Sequence changes in an antibody Fv designed against a peptidase inhibitor family I36 protein

The target was a peptidase inhibitor family I36 protein from Actinomycetes. Its site consisted mostly of loops, one rich in serine and glycine, together with short stretches of strand.

Target sequence: MRKIRTALAVAVGTAAAIVTLPGTSATAATTAWGSCVQGSVCFYTGSNGTGSVCAWSGADPDWTQGTSKCSWSQTKNVKSVWNRGTSSGYTGVAYYQWKDYTTRKGCTPQGGRGNLAGTYMLKSHRWVDGNCG

Starting Fv: VH: QVQLVQSGAEVKKPGASVKVSCKASGYTSTNNIIHWVRQAPGQGLEWMGNIYTLYGVPNYAEKFKNRVTMTRDTSISTAYMELSRLRSDDTAVYYCARLDLRRRETYWGQGTLVTVSS VL: DIVMTQSPLSLPVTPGEPASISCRSSQNLLLNEDEILLEWYLQKPGQSPQLLIYKASNRASGVPDRFSGSGSGTDFTLKISRVEAEDVGVYYCFQSVQAPETFGQGTKVEIK

Computed backbone of the complex, before any changes:
Amino acid sequence: MRKIRTALAVAVGTAAAIVTLPGTSATAATTAWGSCVQGSVCFYTGSNGTGSVCAWSGADPDWTQGTSKCSWSQTKNVKSVWNRGTSSGYTGVAYYQWKDYTTRKGCTPQGGRGNLAGTYMLKSHRWVDGNCG
Amino acid sequence: QVQLVQSGAEVKKPGASVKVSCKASGYTSTNNIIHWVRQAPGQGLEWMGNIYTLYGVPNYAEKFKNRVTMTRDTSISTAYMELSRLRSDDTAVYYCARLDLRRRETYWGQGTLVTVSS
Amino acid sequence: DIVMTQSPLSLPVTPGEPASISCRSSQNLLLNEDEILLEWYLQKPGQSPQLLIYKASNRASGVPDRFSGSGSGTDFTLKISRVEAEDVGVYYCFQSVQAPETFGQGTKVEIK
Repeated sequence: MRKIRTALAVAVGTAAAIVTLPGTSATAATTAWGSCVQGSVCFYTGSNGTGSVCAWSGADPDWTQGTSKCSWSQTKNVKSVWNRGTSSGYTGVAYYQWKDYTTRKGCTPQGGRGNLAGTYMLKSHRWVDGNCG
Repeated sequence: QVQLVQSGAEVKKPGASVKVSCKASGYTSTNNIIHWVRQAPGQGLEWMGNIYTLYGVPNYAEKFKNRVTMTRDTSISTAYMELSRLRSDDTAVYYCARLDLRRRETYWGQGTLVTVSS
Repeated sequence: DIVMTQSPLSLPVTPGEPASISCRSSQNLLLNEDEILLEWYLQKPGQSPQLLIYKASNRASGVPDRFSGSGSGTDFTLKISRVEAEDVGVYYCFQSVQAPETFGQGTKVEIK
């Protein structure tokens, strides 16, 4: 019996009050590229899927607000991304320096993962339907 | 103009495998999503899985994931669906499709009838 | 998995009359804000399916304006303002928001 629980990423000390969707709390990845549930996009503070992680199953216009907060988004940079999204309506995830999809810093195609060219403090992301170019 | 042309009908015995091909023509991008959908006689459409051709990454419906393999050969613009350990209730028409909703277009193969009988 | 539930499953119609098909999803079909990843397909007898509506309310290329889609949240509707004989077939709703992607059971529309 397989029950899909999007109970990914329980922050230290704030477990049970988190919304049912992933991306509400930072979780340390125990192995490279850990804590990324299929259907999610996952952002890591270290290279090659290491460090703290925040994950979402959908777009978020402001990582610092709402029910899907990323606890480290105002204090740590993102270095790597894994796009495990499975929607056939889109082909990638774009991510942005500021809230409300402002100042695009990169895009990761669905199924792809890797290090960003730089290290950026990010505040929003959404799925896009063109090439990530 | 995009066309998807599938391999021909097959008759198989229970326990065998079938591999259906889907050749695309008329488009230039290797970054496509090819879906596989089947339809048993008198039944509705059933999504089996898809494959992202850029990375060769498949997604399978749970019902099929232990018996299905979806692959592609980008050099000949062809996707494949292989279903193993066939049973009589696998008798169906198998479609490949490119569902390019960004451009308001879908392209479907002509369907491949697979009959499983002893 | 996202379950897609259509009603009715059989819809006999008189040509020239309206028809309405309902589809309910087990969860919302949003990945981005405002974009509903719901499609409607028609499969005419003996044919491969064809796209009618994408993103819940947009007609695909070449689809007559008698077809319209609407809905939000988990409840969606396909309407045919005046059914024509060529509209017979099986109508399916479909979600493309996440794998496994799923069809409704189908609604068979036929002339009575």

All structures and outcomes described here were predicted computationally, and none was measured. Numbering is sequential along each chain, without an antibody numbering scheme. Binder residues are marked heavy or light, and all others belong to the target. Each step was compared with the parent sequence, the best design up to that point.

In the starting model, CDR-L3 hydrogen-bonded to the loop from T86 to S88, CDR-L1 gathered around Y90 and W127, and CDR-H2 covered P109 to G112.

Step 1 combined heavy Y55L in CDR-H2 with light N32L and L37V in CDR-L1, and predicted affinity was far lower. Heavy Y55 had rested on P109, G111 and G112, light N32 had hydrogen-bonded to the W127 backbone, and light L37 had touched Y90. The variant could not be placed reliably. Leucine offers neither a flat ring nor a side-chain amide, and either loss may have mattered.

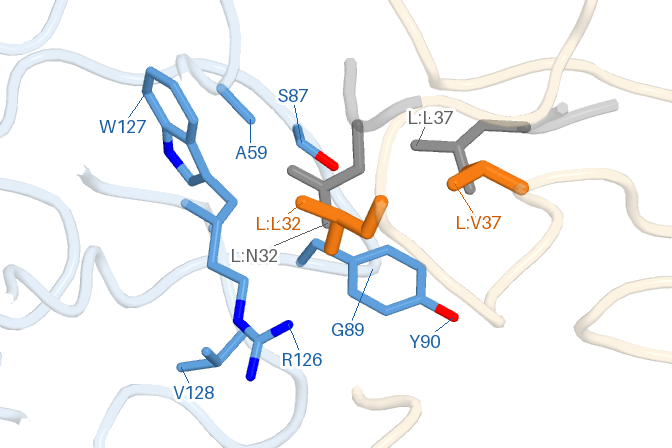
Light N32L and L37V near target Y90 and W127, with old side chains gray, new ones orange and target residues blue. Dashes in these pictures mark polar contacts in a single prediction; some don't hold up in repeat predictions, and the text doesn't count them.

Step 2 introduced heavy Y52S and Y55H in CDR-H2 and heavy R102K in CDR-H3. The modelled interface deteriorated sharply, leaving no dependable binding geometry. Heavy Y52 had hydrogen-bonded to Q110 and the S87 backbone, which serine was probably too short to reach. Histidine also offered P109 a smaller, more polar ring, while lysine kept the positive charge that had lain beside D129.

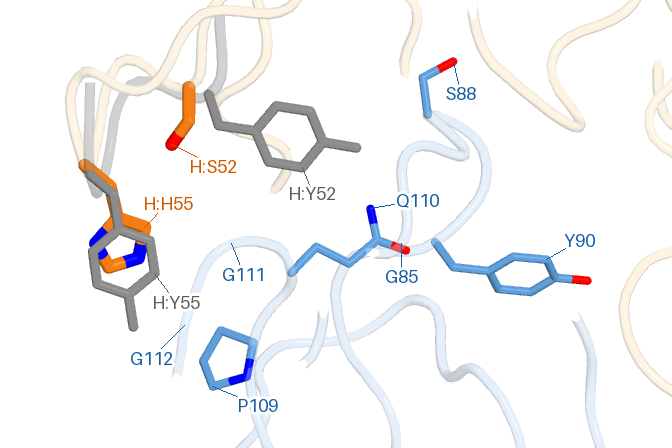
Heavy Y52S and Y55H, overlaid on the earlier pose, near target S88 and P109 to G112.

With heavy I33L in CDR-H1, plus heavy Y55R and R102W, step 3 gave much lower predicted affinity. The original residues had met S88, the P109 patch and D129, respectively. No trustworthy complex emerged, although replacing a ring with a flexible charged chain may have suited the proline and glycine surface poorly.

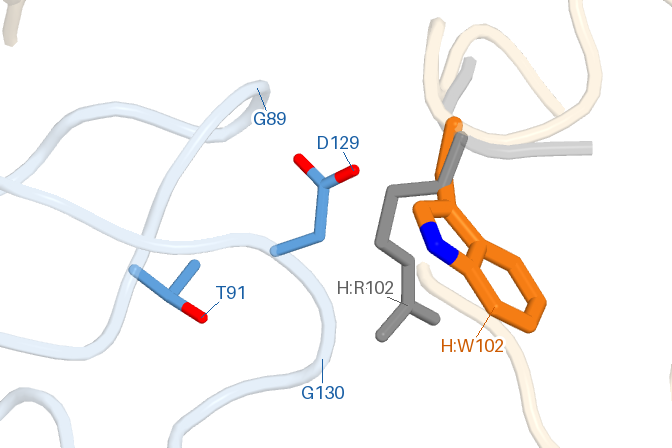
Heavy R102W near target T91, D129 and G130.

Step 4 made heavy R102V along with light S96N and E101L in CDR-L3, and the modelled interface deteriorated severely. Heavy R102 had lain against D129, the light S96 backbone had bonded to S87 and S88, and light E101 had bonded to both the backbone and side chain of S88. The new contacts were uncertain, but leucine could not have supplied the glutamate's hydrogen bonds.

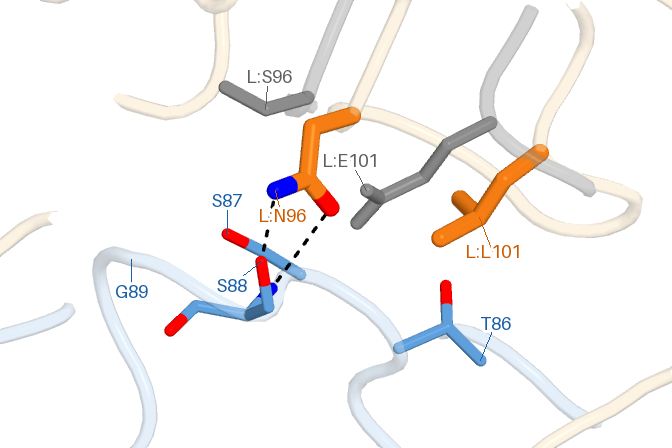
Light S96N and E101L beside target T86 to G89.

Step 5 brought heavy N31Y in CDR-H1, heavy R102H and light L37Q. Predicted affinity was higher, and all three were carried forward. Where heavy N31 had only grazed N131, tyrosine lay against T91, P109 and C132. Light Q37 stayed against Y90 and added a hydrogen bond to it, while heavy H102 made little contact with D129. The larger ring and the new amide were both plausible contributors.

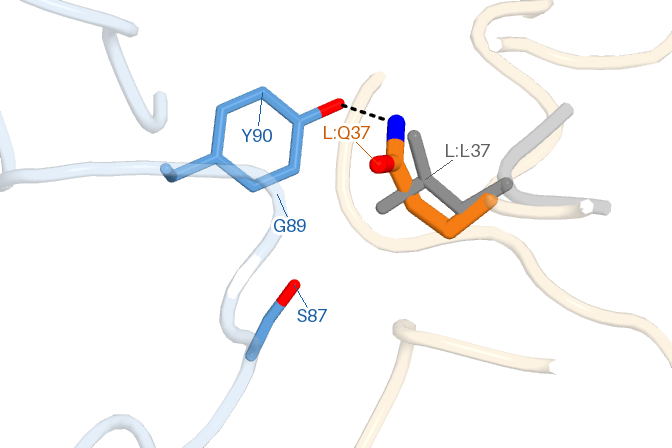
Light L37Q near target S87, G89 and Y90.

In step 6, heavy R103I in CDR-H3 and light S96N left predicted affinity essentially unchanged, so the parent sequence stood. Neither residue at heavy 103 engaged the target consistently. Light N96 kept the backbone bond to S87 but not that to S88, and CDR-H2 lost contacts with T86, P109 and G111, at no evident cost.

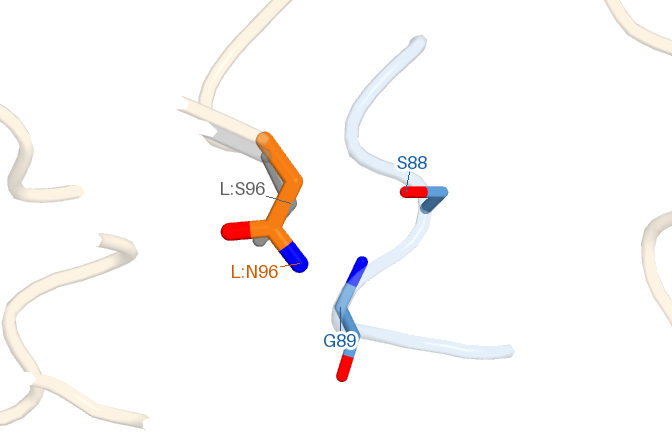
Light S96N beside target S88 and G89.

Step 7 paired heavy H102V with light S96N. The modelled interface improved, and both entered the parent sequence. Heavy V102 brushed N131 instead of D129, light N96 preserved serine's backbone bonds, and heavy Y31 gained a hydrogen bond to the C132 backbone. The changed residues' own contacts did not explain the gain. Both residues had also appeared in step 4, making light E101L the likeliest liability there, although the backgrounds differed.

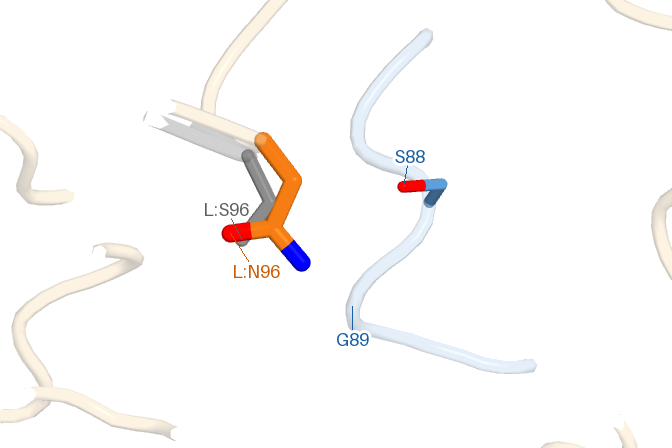
Light S96N with target S88 and G89.

Step 8 combined heavy V57K in CDR-H2, heavy L99E in CDR-H3 and light L31P in CDR-L1. Predicted affinity was far lower, and the complex could not be modelled with confidence. Light L31 had nestled against Y90 and W127 and shared a backbone hydrogen bond with A59, an arrangement that proline, rigid and lacking an amide hydrogen, could have disrupted. The heavy changes put charges where nonpolar residues had skimmed G111 and contacted S88.

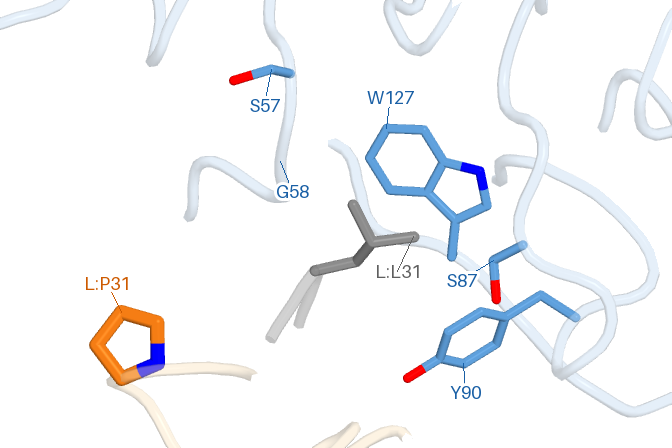
Light L31P, overlaid on the earlier pose, near target G58, Y90 and W127.

After heavy Y31I, heavy L54Y in CDR-H2 and light Q37F in step 9, the modelled interface deteriorated greatly. Both heavy positions, previously against P109, lost stable contact with the target. Light F37 touched G89 and Y90 but lacked glutamine's hydrogen bond. Unchanged light L31 also lost A59 and W127, suggesting that the Fv had shifted.

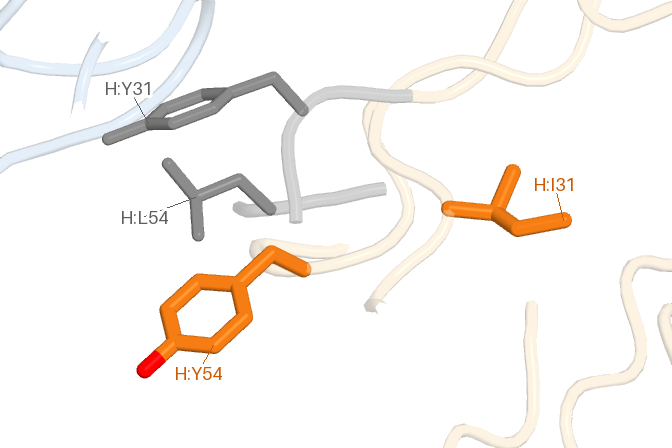
Heavy Y31I and L54Y, with the earlier binder overlaid on the new pose.

Step 10 made heavy I33V, Y52F and P58T, the last also in CDR-H2. Predicted affinity was higher, and the variant became the parent sequence. Heavy V33 still met S88, heavy F52 gave up the S87 hydrogen bond and lay against S88 and Q110, and heavy 58 remained without stable contact. Heavy L101 gained a backbone bond with G130, heavy V102 settled against G130, and heavy V57 replaced heavy Y55 on G111. This adjusted fit may have outweighed lost bonds to the C132 and S88 backbones.

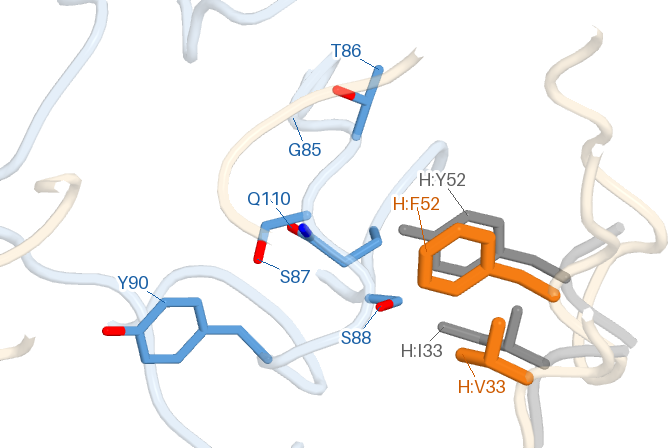
Heavy Y52F and I33V near target S87, S88 and Q110.

Step 11 introduced heavy R104K in CDR-H3 with light L31I and E101D, and predicted affinity was lower. Heavy K104 retained the salt bridge to D129, and light I31 retained leucine's contacts. Light D101 bonded to the S88 side chain but no longer to its backbone, probably because aspartate is shorter. The bond from heavy H35 to S88 and the CDR-H3 contacts with G130 also disappeared.

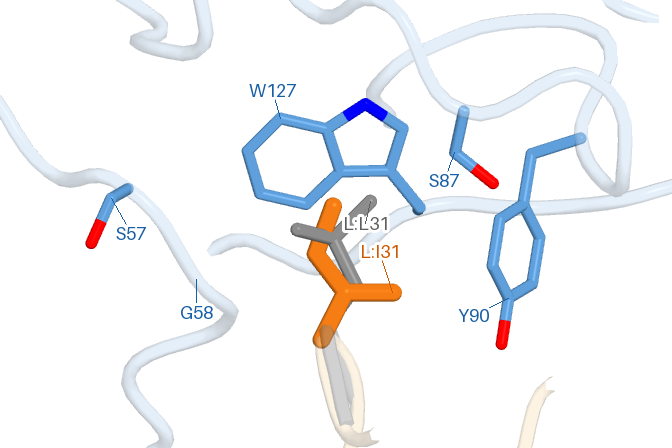
Light L31I near target G58, Y90 and W127.

With heavy F52Y, heavy L54I and light E35M in CDR-L1, the modelled interface deteriorated in step 12. Heavy Y52 gained bonds to the S87 and S88 backbones, and heavy I54 stayed on P109. Light M35 replaced glutamate's hydrogen bond to Y90 with packing and a backbone bond. Heavy L101 lost its bond with G130, which may have counted for more than the added contacts.

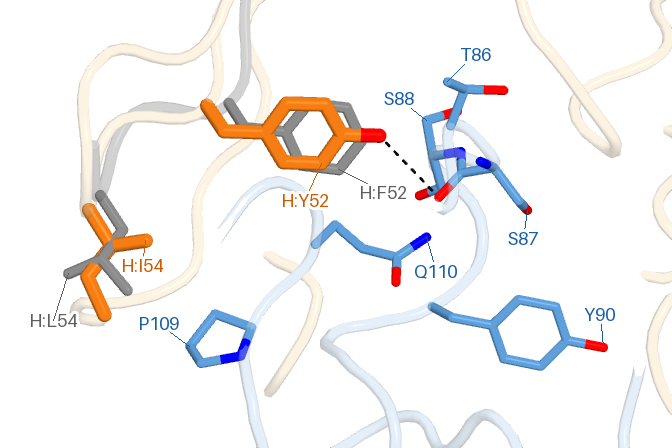
Heavy F52Y and L54I near target S87, S88, P109 and Q110.

Step 13 combined heavy Y31R and H35K in CDR-H1 with light E101W, giving much lower predicted affinity. Heavy R31 exchanged tyrosine's broad packing for a hydrogen bond to N131. Heavy K35 and light W101 lost their predecessors' bonds to S88, although tryptophan lay against T86 and S88 and bonded to the T86 backbone. New bonds from light N96 to S88 apparently did not compensate, and the G130 contacts were lost.

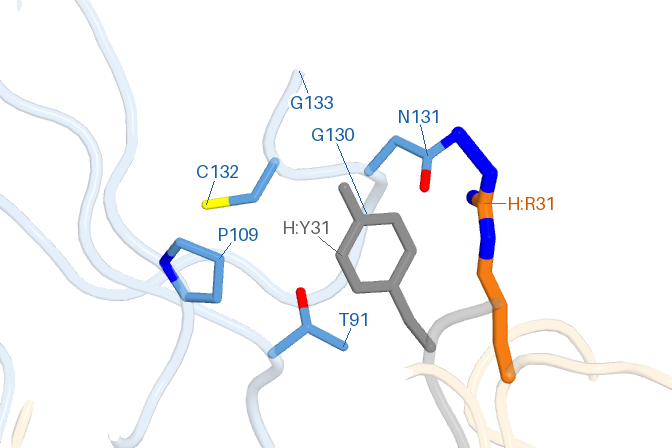
Heavy Y31R near target T91, P109, N131 and C132.

In step 14, heavy F52H, heavy L99I and light N32A were made together, and the modelled interface deteriorated drastically. No reliable placement remained. Light N32 had both touched and hydrogen-bonded to Y90 and W127, which alanine's methyl group could not reproduce. Histidine also made the ring that had faced S88 and Q110 more polar, whereas heavy L99 had only grazed S88.

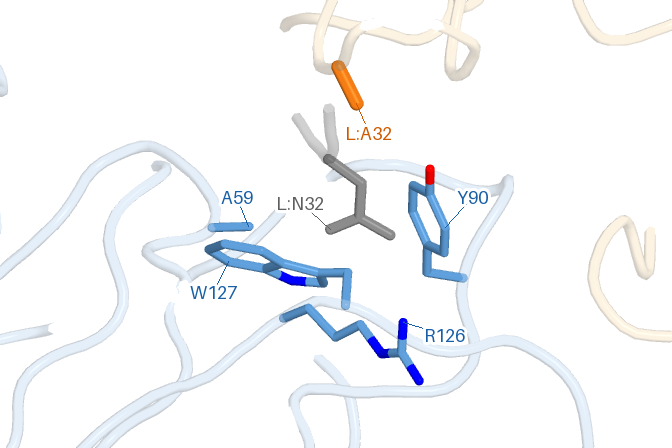
Light N32A, overlaid on the earlier pose, near target Y90, R126 and W127.

Step 15 introduced heavy L54I, heavy Y55D and light L31I. Predicted affinity was far lower. Heavy I54 moved from P109 to G111, and heavy D55 scarcely reached G111, where tyrosine had covered P109 and G112. Light I31 kept only Y90, and the G130 contacts and the heavy H35 bond to S88 vanished. Each isoleucine had preserved its local contacts in an earlier step, so the aspartate seemed the likeliest cause.

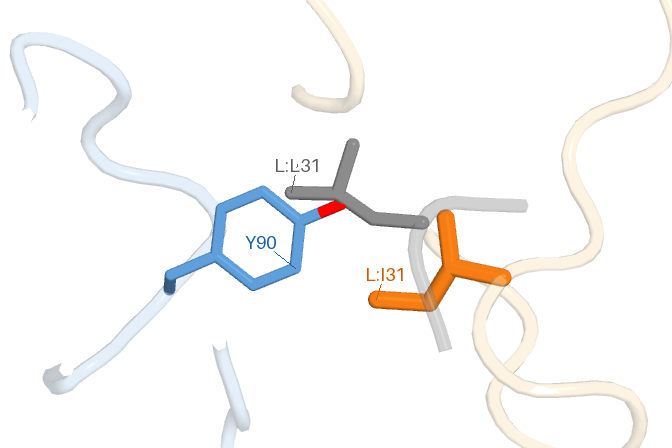
Light L31I near target Y90, with the earlier binder overlaid on the new pose.

The best design came from step 10, with a confidently modelled interface and far higher predicted affinity than the start. It carried heavy N31Y, I33V, Y52F, P58T and R102V, and light L37Q and S96N.

Final Fv: VH: QVQLVQSGAEVKKPGASVKVSCKASGYTSTYNVIHWVRQAPGQGLEWMGNIFTLYGVTNYAEKFKNRVTMTRDTSISTAYMELSRLRSDDTAVYYCARLDLVRRETYWGQGTLVTVSS VL: DIVMTQSPLSLPVTPGEPASISCRSSQNLLLNEDEIQLEWYLQKPGQSPQLLIYKASNRASGVPDRFSGSGSGTDFTLKISRVEAEDVGVYYCFQNVQAPETFGQGTKVEIK

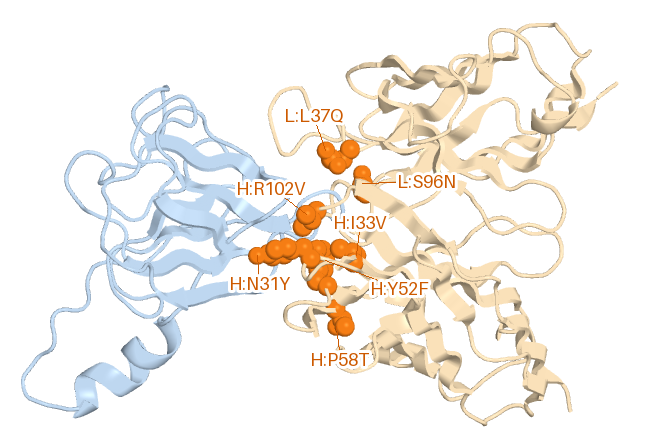
The whole final complex, with the target pale blue, the binder pale orange and side chains differing from the start as orange spheres.

Because changes always came in groups, preferences at single positions remained inferences. The predictions favored aromatic rings around P109 and Q110, namely tyrosine at heavy 31 and 55 and phenylalanine at heavy 52. At S88 they favored hydrogen-bonding partners with enough reach, heavy H35 and light E101. Around Y90 and W127 they favored leucine at light 31 and the polar side chains of light N32, E35 and Q37. Near D129 and G130, the preferred arrangement combined salt bridges from heavy R104 and light K55, a backbone bond from heavy L101 and a compact valine at heavy 102. They disfavored designs that replaced the heavy 31 or 55 tyrosines with smaller or charged residues, put proline at light 31, or shortened or removed the polar side chains at light 32 and 101.